# Exploring a minibinder for a CapF C-terminal domain protein

The target is a capsular polysaccharide assembling protein CapF C-terminal domain-containing protein from Candidatus Magasanikbacteria, possibly just one domain of it.

Target sequence: MDQEPIVHIPKEEEPTNAHANHFLQIFLFVDDASKTGRVLSTAKIGEVYMSRLTIEPGIVTGNLYSKETNIMFFVERGSVIAEFEHIETKVRKHIEMKPGKNAVHVFPYVARAIKNVGHNEAVLIFFSNRRLRSGDDFEYLLV

Starting binder, 71 residues: MTKEEQIEELIRRYEALSEEAREYQEAKEEVEKGDESEEAKERKKIAINQAMAFISFQQFLIEEKIKKILQ

The two are predicted to dock like this:
């Protein structure tokens, strides 16, 4: 498990040690419970980060934009209201998100805020090109 | 690695992702044709759609890397 995956262009020329990585890879999630009412758990998977965010009822997360981070996310459990606004053009979008209904790609300079409007814990899954909460988050109040 | 070699590697990754997406699309079509309950079909299609969305996101990131190399 301590062996990192080898990224390469596939070739079928001859067998070598190519099979050394053909069993499994184990990724460990690191928790960040520093913010009230929500826990972010993140692992790096290849060149992307996968994060799982739990949000207690009524809690708002986000009110942030990024300058270099691209984020894709969707709801795995519960229901949320998501607000987005491009900080320069002021184009704004309101989306109700539920499991299996939507996934959203949030581009740099698009502010986001997400509120758990349900009565139970919500779970969101994120993929990003940079680790969330690692310095490319800038405050921008939407809700 | 040279810029050309970096781009060639990125293109191969992109094409591998395209093939994976095609396989997921075929799997989704097979689920729809199958005899499972509507609930079971929906659950499987949701999982497949999530996997395909992640593939699309990865392909977008590859496109962005290529653009930066070619700047």
């Amino acid at each position: 498990m301590d062996q990192e995956p080898i990224v390469h262009i596939p070739k079928e020329e001859e067998p070598t040690n190519a099979h050394a990585n053909h069993f499994l890879q184990i990724f460990l999630f690191v928790d960040d419970a520093s913010k009230t009412g929500r826990v972010l758990s993140t692992a790096k998977i290849g060149e992307v980060y996968m994060s799982r965010l739990t949000i207690e009822p009524g809690i708002v997360t986000g009110n942030l934009y990024s300058k270099e981070t691209n984020i894709m996310f969707f709801v795995e459990r519960g229901s949320v209201i998501a607000e987005f606004e491009h900080i320069e053009t002021k184009v704004r979008k309101h989306i109700e998100m539920k499991p299996g209904k939507n996934a959203v790609h949030v581009f740099p300079y698009v502010a986001r805020a997400i509120k758990n409007v349900g009565h139970n814990e919500a779970v969101l899954i994120f993929f990003s090109n940079r680790r969330l909460r690692s310095g490319d988050d800038f405050e921008y109040l939407l809700v | 690695m040279t810029k050309e070699e970096q781009i060639e590697e990125l293109i191969r990754r992109y094409e591998a992702l395209s093939e994976e997406a095609r396989e997921y699309q075929e799997a989704k079509e097979e689920v729809e044709k199958g005899d499972e309950s509507e609930e079971a079909k929906e659950r499987k299609k949701i999982a497949i759609n999530q996997a395909m969305a992640f593939i699309s996101f990865q392909q977008f990131l590859i496109e962005e890397k290529i653009k930066k190399i070619l700047q």

Every structure and outcome here is a computed prediction, untested by experiment.

The binder meets the target mainly through its second helix. Along it, Ile46 touches the target's Gly100, Gln50 its Phe74, Ala53 its Met72 and Phe54 its Phe127, with Phe57, Phe60 and Leu61 continuing the contact face. The binder's Lys65 and, from the first helix, Arg13 form salt bridges with the target's Glu47.

Each trial applies swaps to the working design, the best binder up to that point.

## E8V and L61I

Glu8, in the binder's first helix, has no lasting contact with the target, while Leu61 rests against the target's Asn129. How should this variant rank against the working design?

Far below it, with no reliable binding pose predicted. Both new side chains branch close to the backbone, which may strain the helices, but either swap could be responsible.

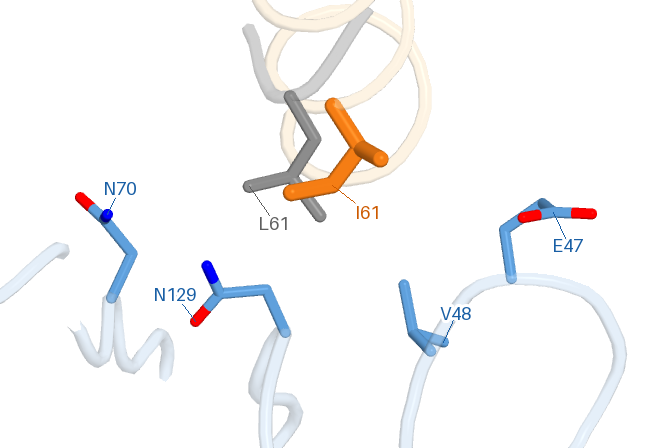
L61I near the target's Glu47, Val48, Asn70 and Asn129, with the old side chain gray, the new one orange and target residues blue. Each close-up shows one of several predicted models, with close polar atoms joined by dashes; the text goes by what most predictions agree on, which may be fewer bonds.

## E9F, R12I and F57V

Glu9 and Arg12 make no consistent target contact. Phe57 nestles among the target's Asn70, Ile71, Met72, His105, Phe127 and Ser128. Is this variant worth pursuing?

No, it is predicted to bind far worse, and its placement becomes uncertain. Valine probably cannot fill the ring's space, though the first-helix swaps may contribute.

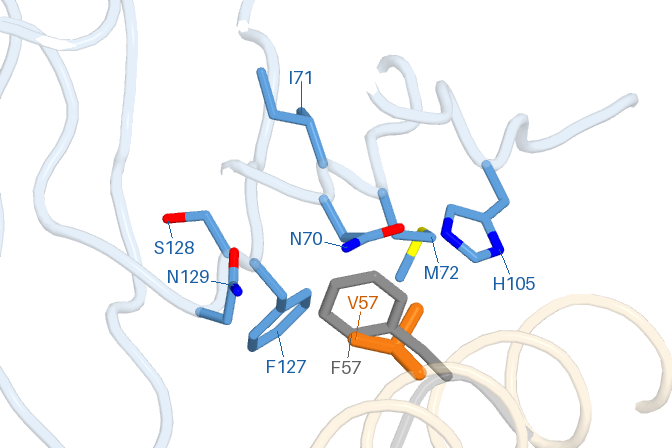
F57V with the target's Asn70, Met72, His105 and Phe127.

## F57A and K65R

Here the binder's Phe57 shrinks to a methyl side chain, and Lys65, partner to the target's Glu47, becomes arginine. If you are ordering one, should this bind better or worse than the working design?

Much worse, by prediction, with no dependable pose. Arginine preserves the charge, so the missing ring is the likelier cause.

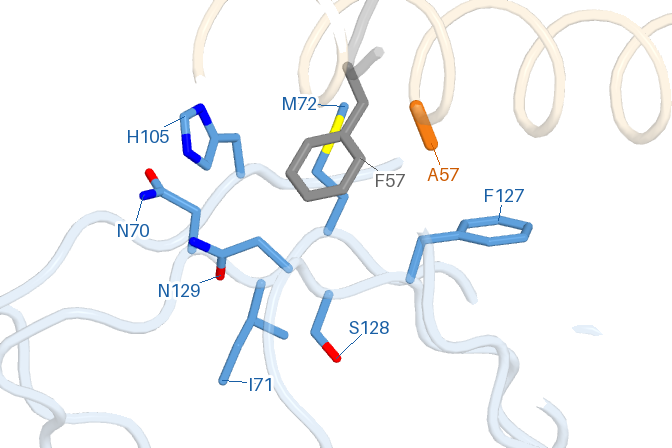
F57A beside the target's Asn70, Ile71, Met72 and Phe127.

## F57K

This lone swap puts a flexible, charged chain where the binder's ring meets the target's Met72 and Phe127. Would it outcompete the working design?

No, it is expected to lose heavily, and no convincing complex emerges. Burying a charge against these nonpolar residues is probably costly.

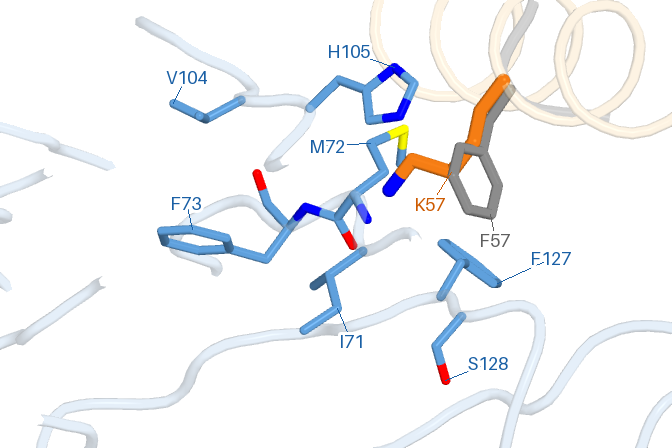
F57K laid onto the earlier design's pose, near the target's Met72, His105 and Phe127.

## E9Q and F60L

Glu9 has no regular target partner, whereas Phe60 lies against the target's Asn70, His105 and Phe107. Where should this pair rank?

Far below the working design in predicted binding, without a settled pose. Leucine may be a poor substitute for a flat ring beside aromatic neighbours, although E9Q cannot be excluded.

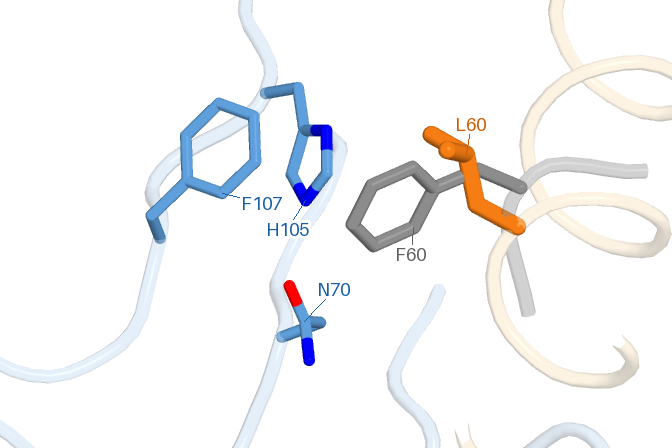
F60L with the target's Asn70, His105 and Phe107.

## I46A, A53S and F57L

All are on the binder's contact face: Ile46 at the target's Gly100, Ala53 at its Met72, and Phe57 in the patch around its Phe127. Is the combination worth following up?

No, predicted binding falls sharply and the pose is unresolved. Each swap removes nonpolar bulk or adds polarity, so the damage may be shared.

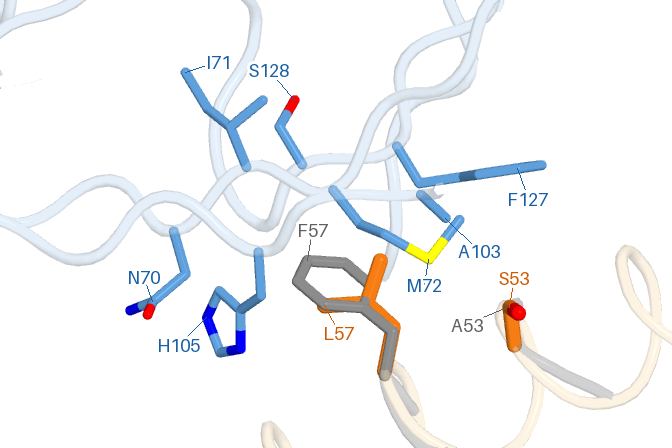
F57L and A53S laid onto the earlier design's pose, near the target's Met72, Ala103 and Phe127.

## Q50R

The binder's Gln50 leans on the target's Phe74. Should arginine there bind better or worse?

Better: predicted binding improves, and Q50R joins the working design. Arg50 keeps the Phe74 contact, adding a hydrogen bond to the backbone of the target's Val75 and a salt bridge to its Glu76. Reaching these polar partners plausibly explains the gain in this setting.

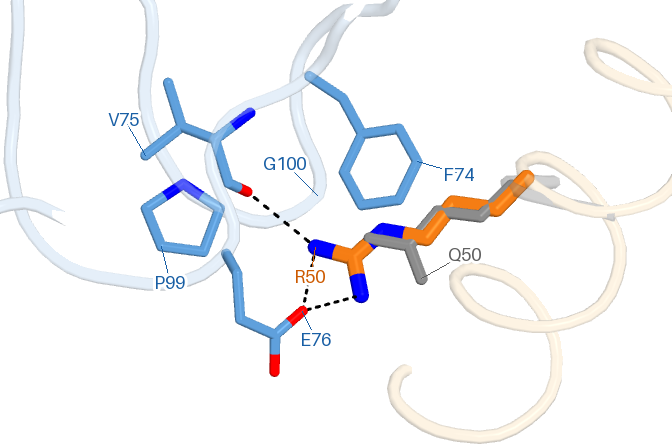
Q50R with the target's Phe74, Val75 and Glu76.

## F57L

Leucine now replaces the binder's Phe57 by itself, at the patch containing the target's Met72 and Phe127. Would this beat the working design to the target?

No, it is predicted to lose badly, with no trustworthy pose. Being hydrophobic is apparently insufficient here, and the ring's size and flatness probably matter.

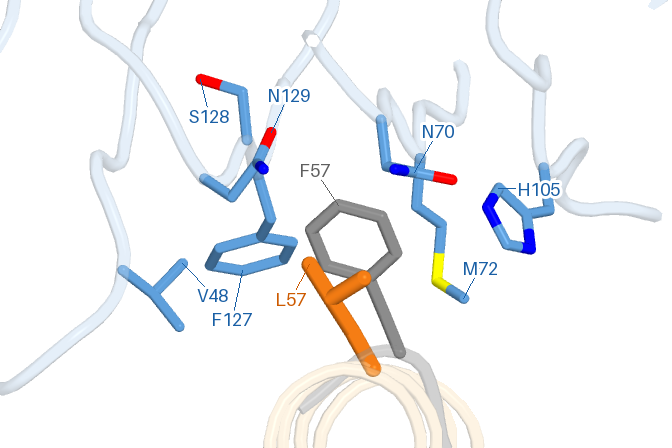
F57L among the target's Val48, Asn70, Met72 and Phe127.

## R13F, F54E and F57K

The binder's Arg13 now only grazes the target's Glu47. Phe54 contacts the target's Val48, Met72 and Phe127, sharing the latter two with Phe57. How should this variant rank?

Far below the working design, and the prediction cannot place it reliably. Charges replace two rings on a greasy surface. Since F57K alone was already damaging, we learn little about the other swaps.

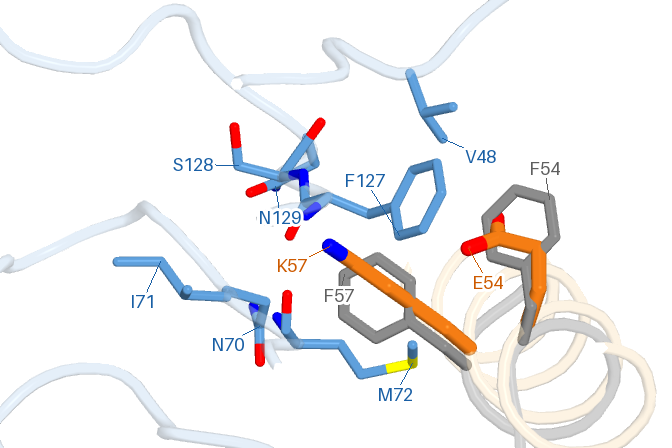
F57K and F54E laid onto the earlier design's pose, near the target's Val48, Met72 and Phe127.

## V31I, N49G and R50N

The binder's Val31, in the first helix, and Asn49, in the second, have no persistent target contacts. Arg50 engages the target's Phe74, Val75 and Glu76. Is this set worth pursuing?

Yes, it is predicted to bind far better, and all three swaps carry forward. Asn50 retains only the Phe74 contact, Ile31 and Gly49 add none, and Ile46 newly reaches the target's Pro99. Smaller residues might let the helix sit more snugly, but the contacts do not explain so large a gain or single out a swap.

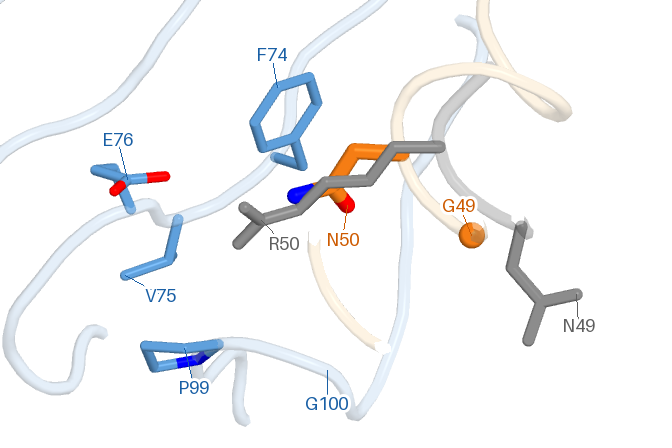
R50N and N49G near the target's Phe74, Glu76 and Pro99.

## F54V

The binder's Phe54 currently touches the target's Val48 and Phe127. Should a smaller nonpolar residue bind better or worse?

Neither: the prediction is about the same, so Phe54 stays. Val54 contacts the target's Met72 and Phe127, and the binder's Ala53 gains contact with Met72. This repacking may make up for the lost ring.

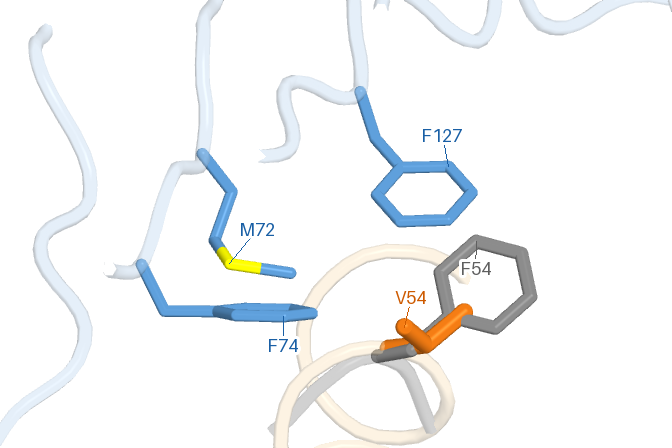
F54V with the target's Met72, Phe74 and Phe127, the old binder laid onto the new pose.

## D35E, N50K and M52I

The binder's loop residue Asp35 and helical Met52 have no stable target partners, while Asn50 sits against the target's Phe74. Would this variant outcompete the working design?

No, it is expected to lose by a wide margin. Lys50 keeps Phe74 and forms a salt bridge with the target's Glu76, but Ile46 loses the target's Pro99. Glu35 and Ile52 remain unengaged. The longer lysine might disturb the fit, or isoleucine the helix; either way, the salt bridge does not guarantee a gain.

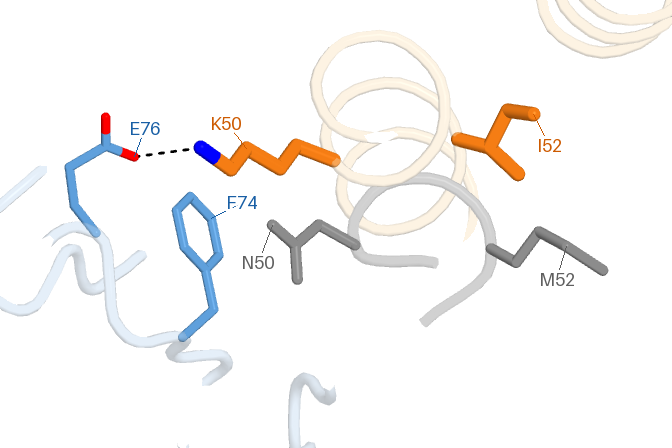
N50K and M52I with the target's Phe74 and Glu76.

## R43E and A53T

Arg43, in the binder's second helix, makes no sustained target contact, and Ala53 just brushes the target's Met72 and Ala103. Where should this pair rank?

Above the working design in predicted binding, so both swaps are kept. Glu43 stays unengaged, while Thr53 fits against the target's Met72, Phe74 and Phe127. The binder's Asn50 gains a hydrogen bond to Glu76, Ser56 reaches Met72, and Phe57 reaches Val48. In exchange, Phe57 leaves the target's His105, Phe60 its Phe107, and Leu61 its Asn129.

Threonine probably fills space that alanine left open, though the charge reversal at 43 may also help.

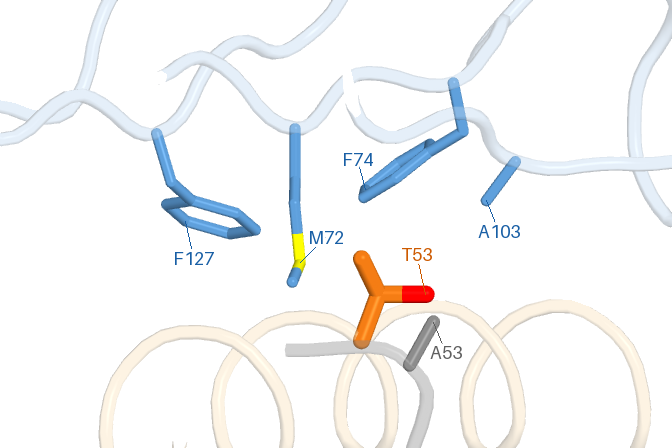
A53T among the target's Met72, Phe74, Ala103 and Phe127.

## N50R, T53A and F54Y

The binder's Asn50 touches the target's Phe74 and hydrogen-bonds to its Glu76. Thr53 contacts the target's Met72, Phe74 and Phe127, and Phe54 its Val48 and Phe127. Is this variant worth pursuing?

No, it is predicted to bind far worse, in a shifted pose. Arg50 touches Phe74 and pairs with Glu76, but Ala53 keeps only Phe74 and Tyr54 only Phe127. The binder's Ser56 also loses the target's Met72, and Leu61 its Glu47. Thinner packing plausibly outweighs the salt bridge, though no one swap can be blamed.

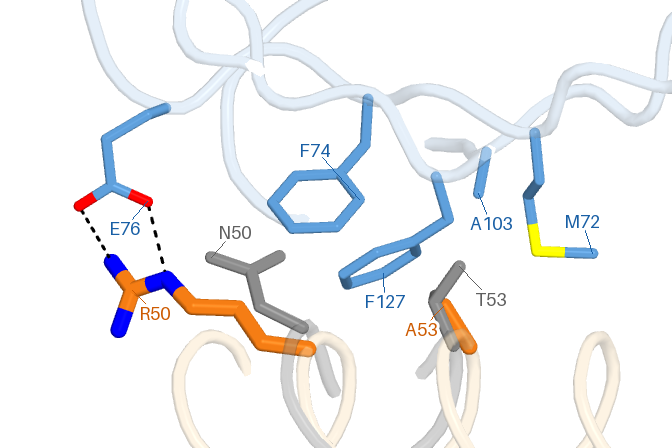
T53A and N50R near the target's Met72, Phe74, Glu76 and Phe127.

## E30A, E36L and Q58R

The binder's Glu30, in the first helix, and Glu36, in the loop, lack lasting target contacts. Gln58 skims the target's Val48. Should this variant bind better or worse?

Neither: it is predicted to be about level, and the working design stands. Arg58 also just skims Val48, while Ala30 and Leu36 find no partners, suggesting that these positions are peripheral.

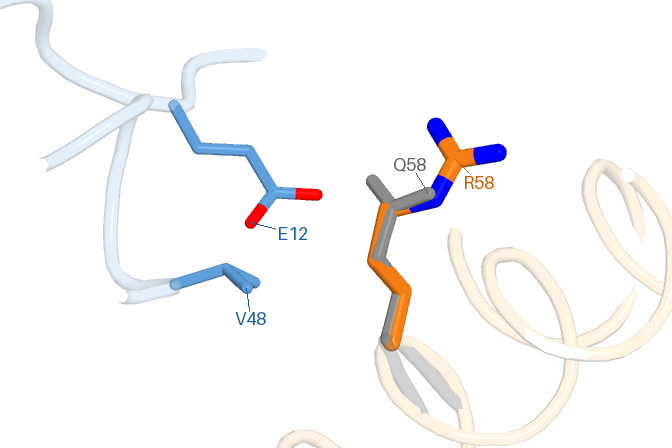
Q58R with the target's Glu12 and Val48.

## F54L and F57W

The binder's Phe54 and Phe57 both touch the target's Val48 and Phe127, and Phe57 also meets its Asn70, Met72, Ser128 and Asn129. Would this pair outcompete the working design?

No, it is predicted to fall far behind, with no credible pose. Since position 54 tolerated valine earlier, an oversized tryptophan is the likelier cause, though this is not isolated.

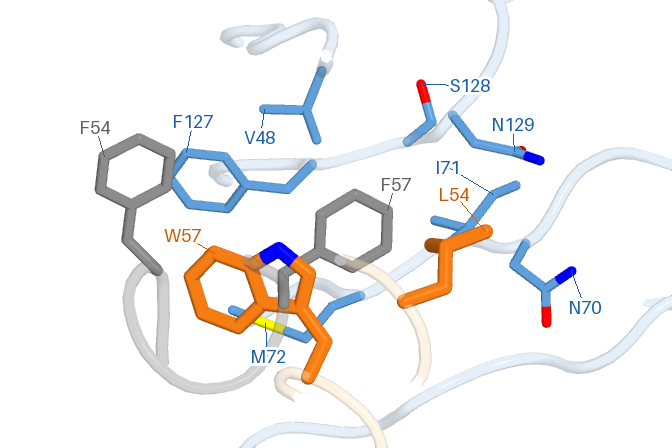
F57W and F54L among the target's Val48, Asn70, Met72 and Phe127.

## What this target wants from a binder

The best design comes from the R43E and A53T trial. It carries V31I, R43E, N49G, Q50N and A53T, has a confidently modelled interface, and is predicted to bind far better than the start.

Final binder: MTKEEQIEELIRRYEALSEEAREYQEAKEEIEKGDESEEAKEEKKIAIGNAMTFISFQQFLIEEKIKKILQ

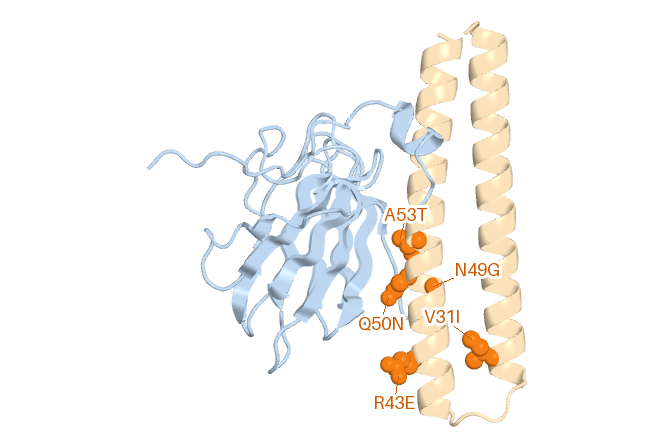
The final complex, with the target pale blue, the binder pale orange and side chains that differ from the start shown as orange spheres.

The predictions favor a helix lying across the target's nonpolar strand residues Val48, Met72, Phe74 and Phe127. Phenylalanine at binder position 57 is the clearest requirement, since every variant replacing it fares far worse. Beside it, position 54 accepts phenylalanine or valine, and threonine at 53 appears to fill the space well, with Ser56 also touching Met72.

At binder position 50, they favor a polar side chain that rests on the target's Phe74 and can reach its Glu76. Asparagine does this in the best design. Arginine improves on the original glutamine, but later variants with a positive charge here do poorly alongside other swaps.

Toward the edges, the favored design keeps Ile46 against the target's Pro99 and Gly100, Phe60 against its Asn70 and His105, and Leu61 and Lys65 at its Glu47, though none of these is tested alone. The predictions argue against shrinking, charging or probably enlarging Phe57, and against trading close packing for a salt bridge.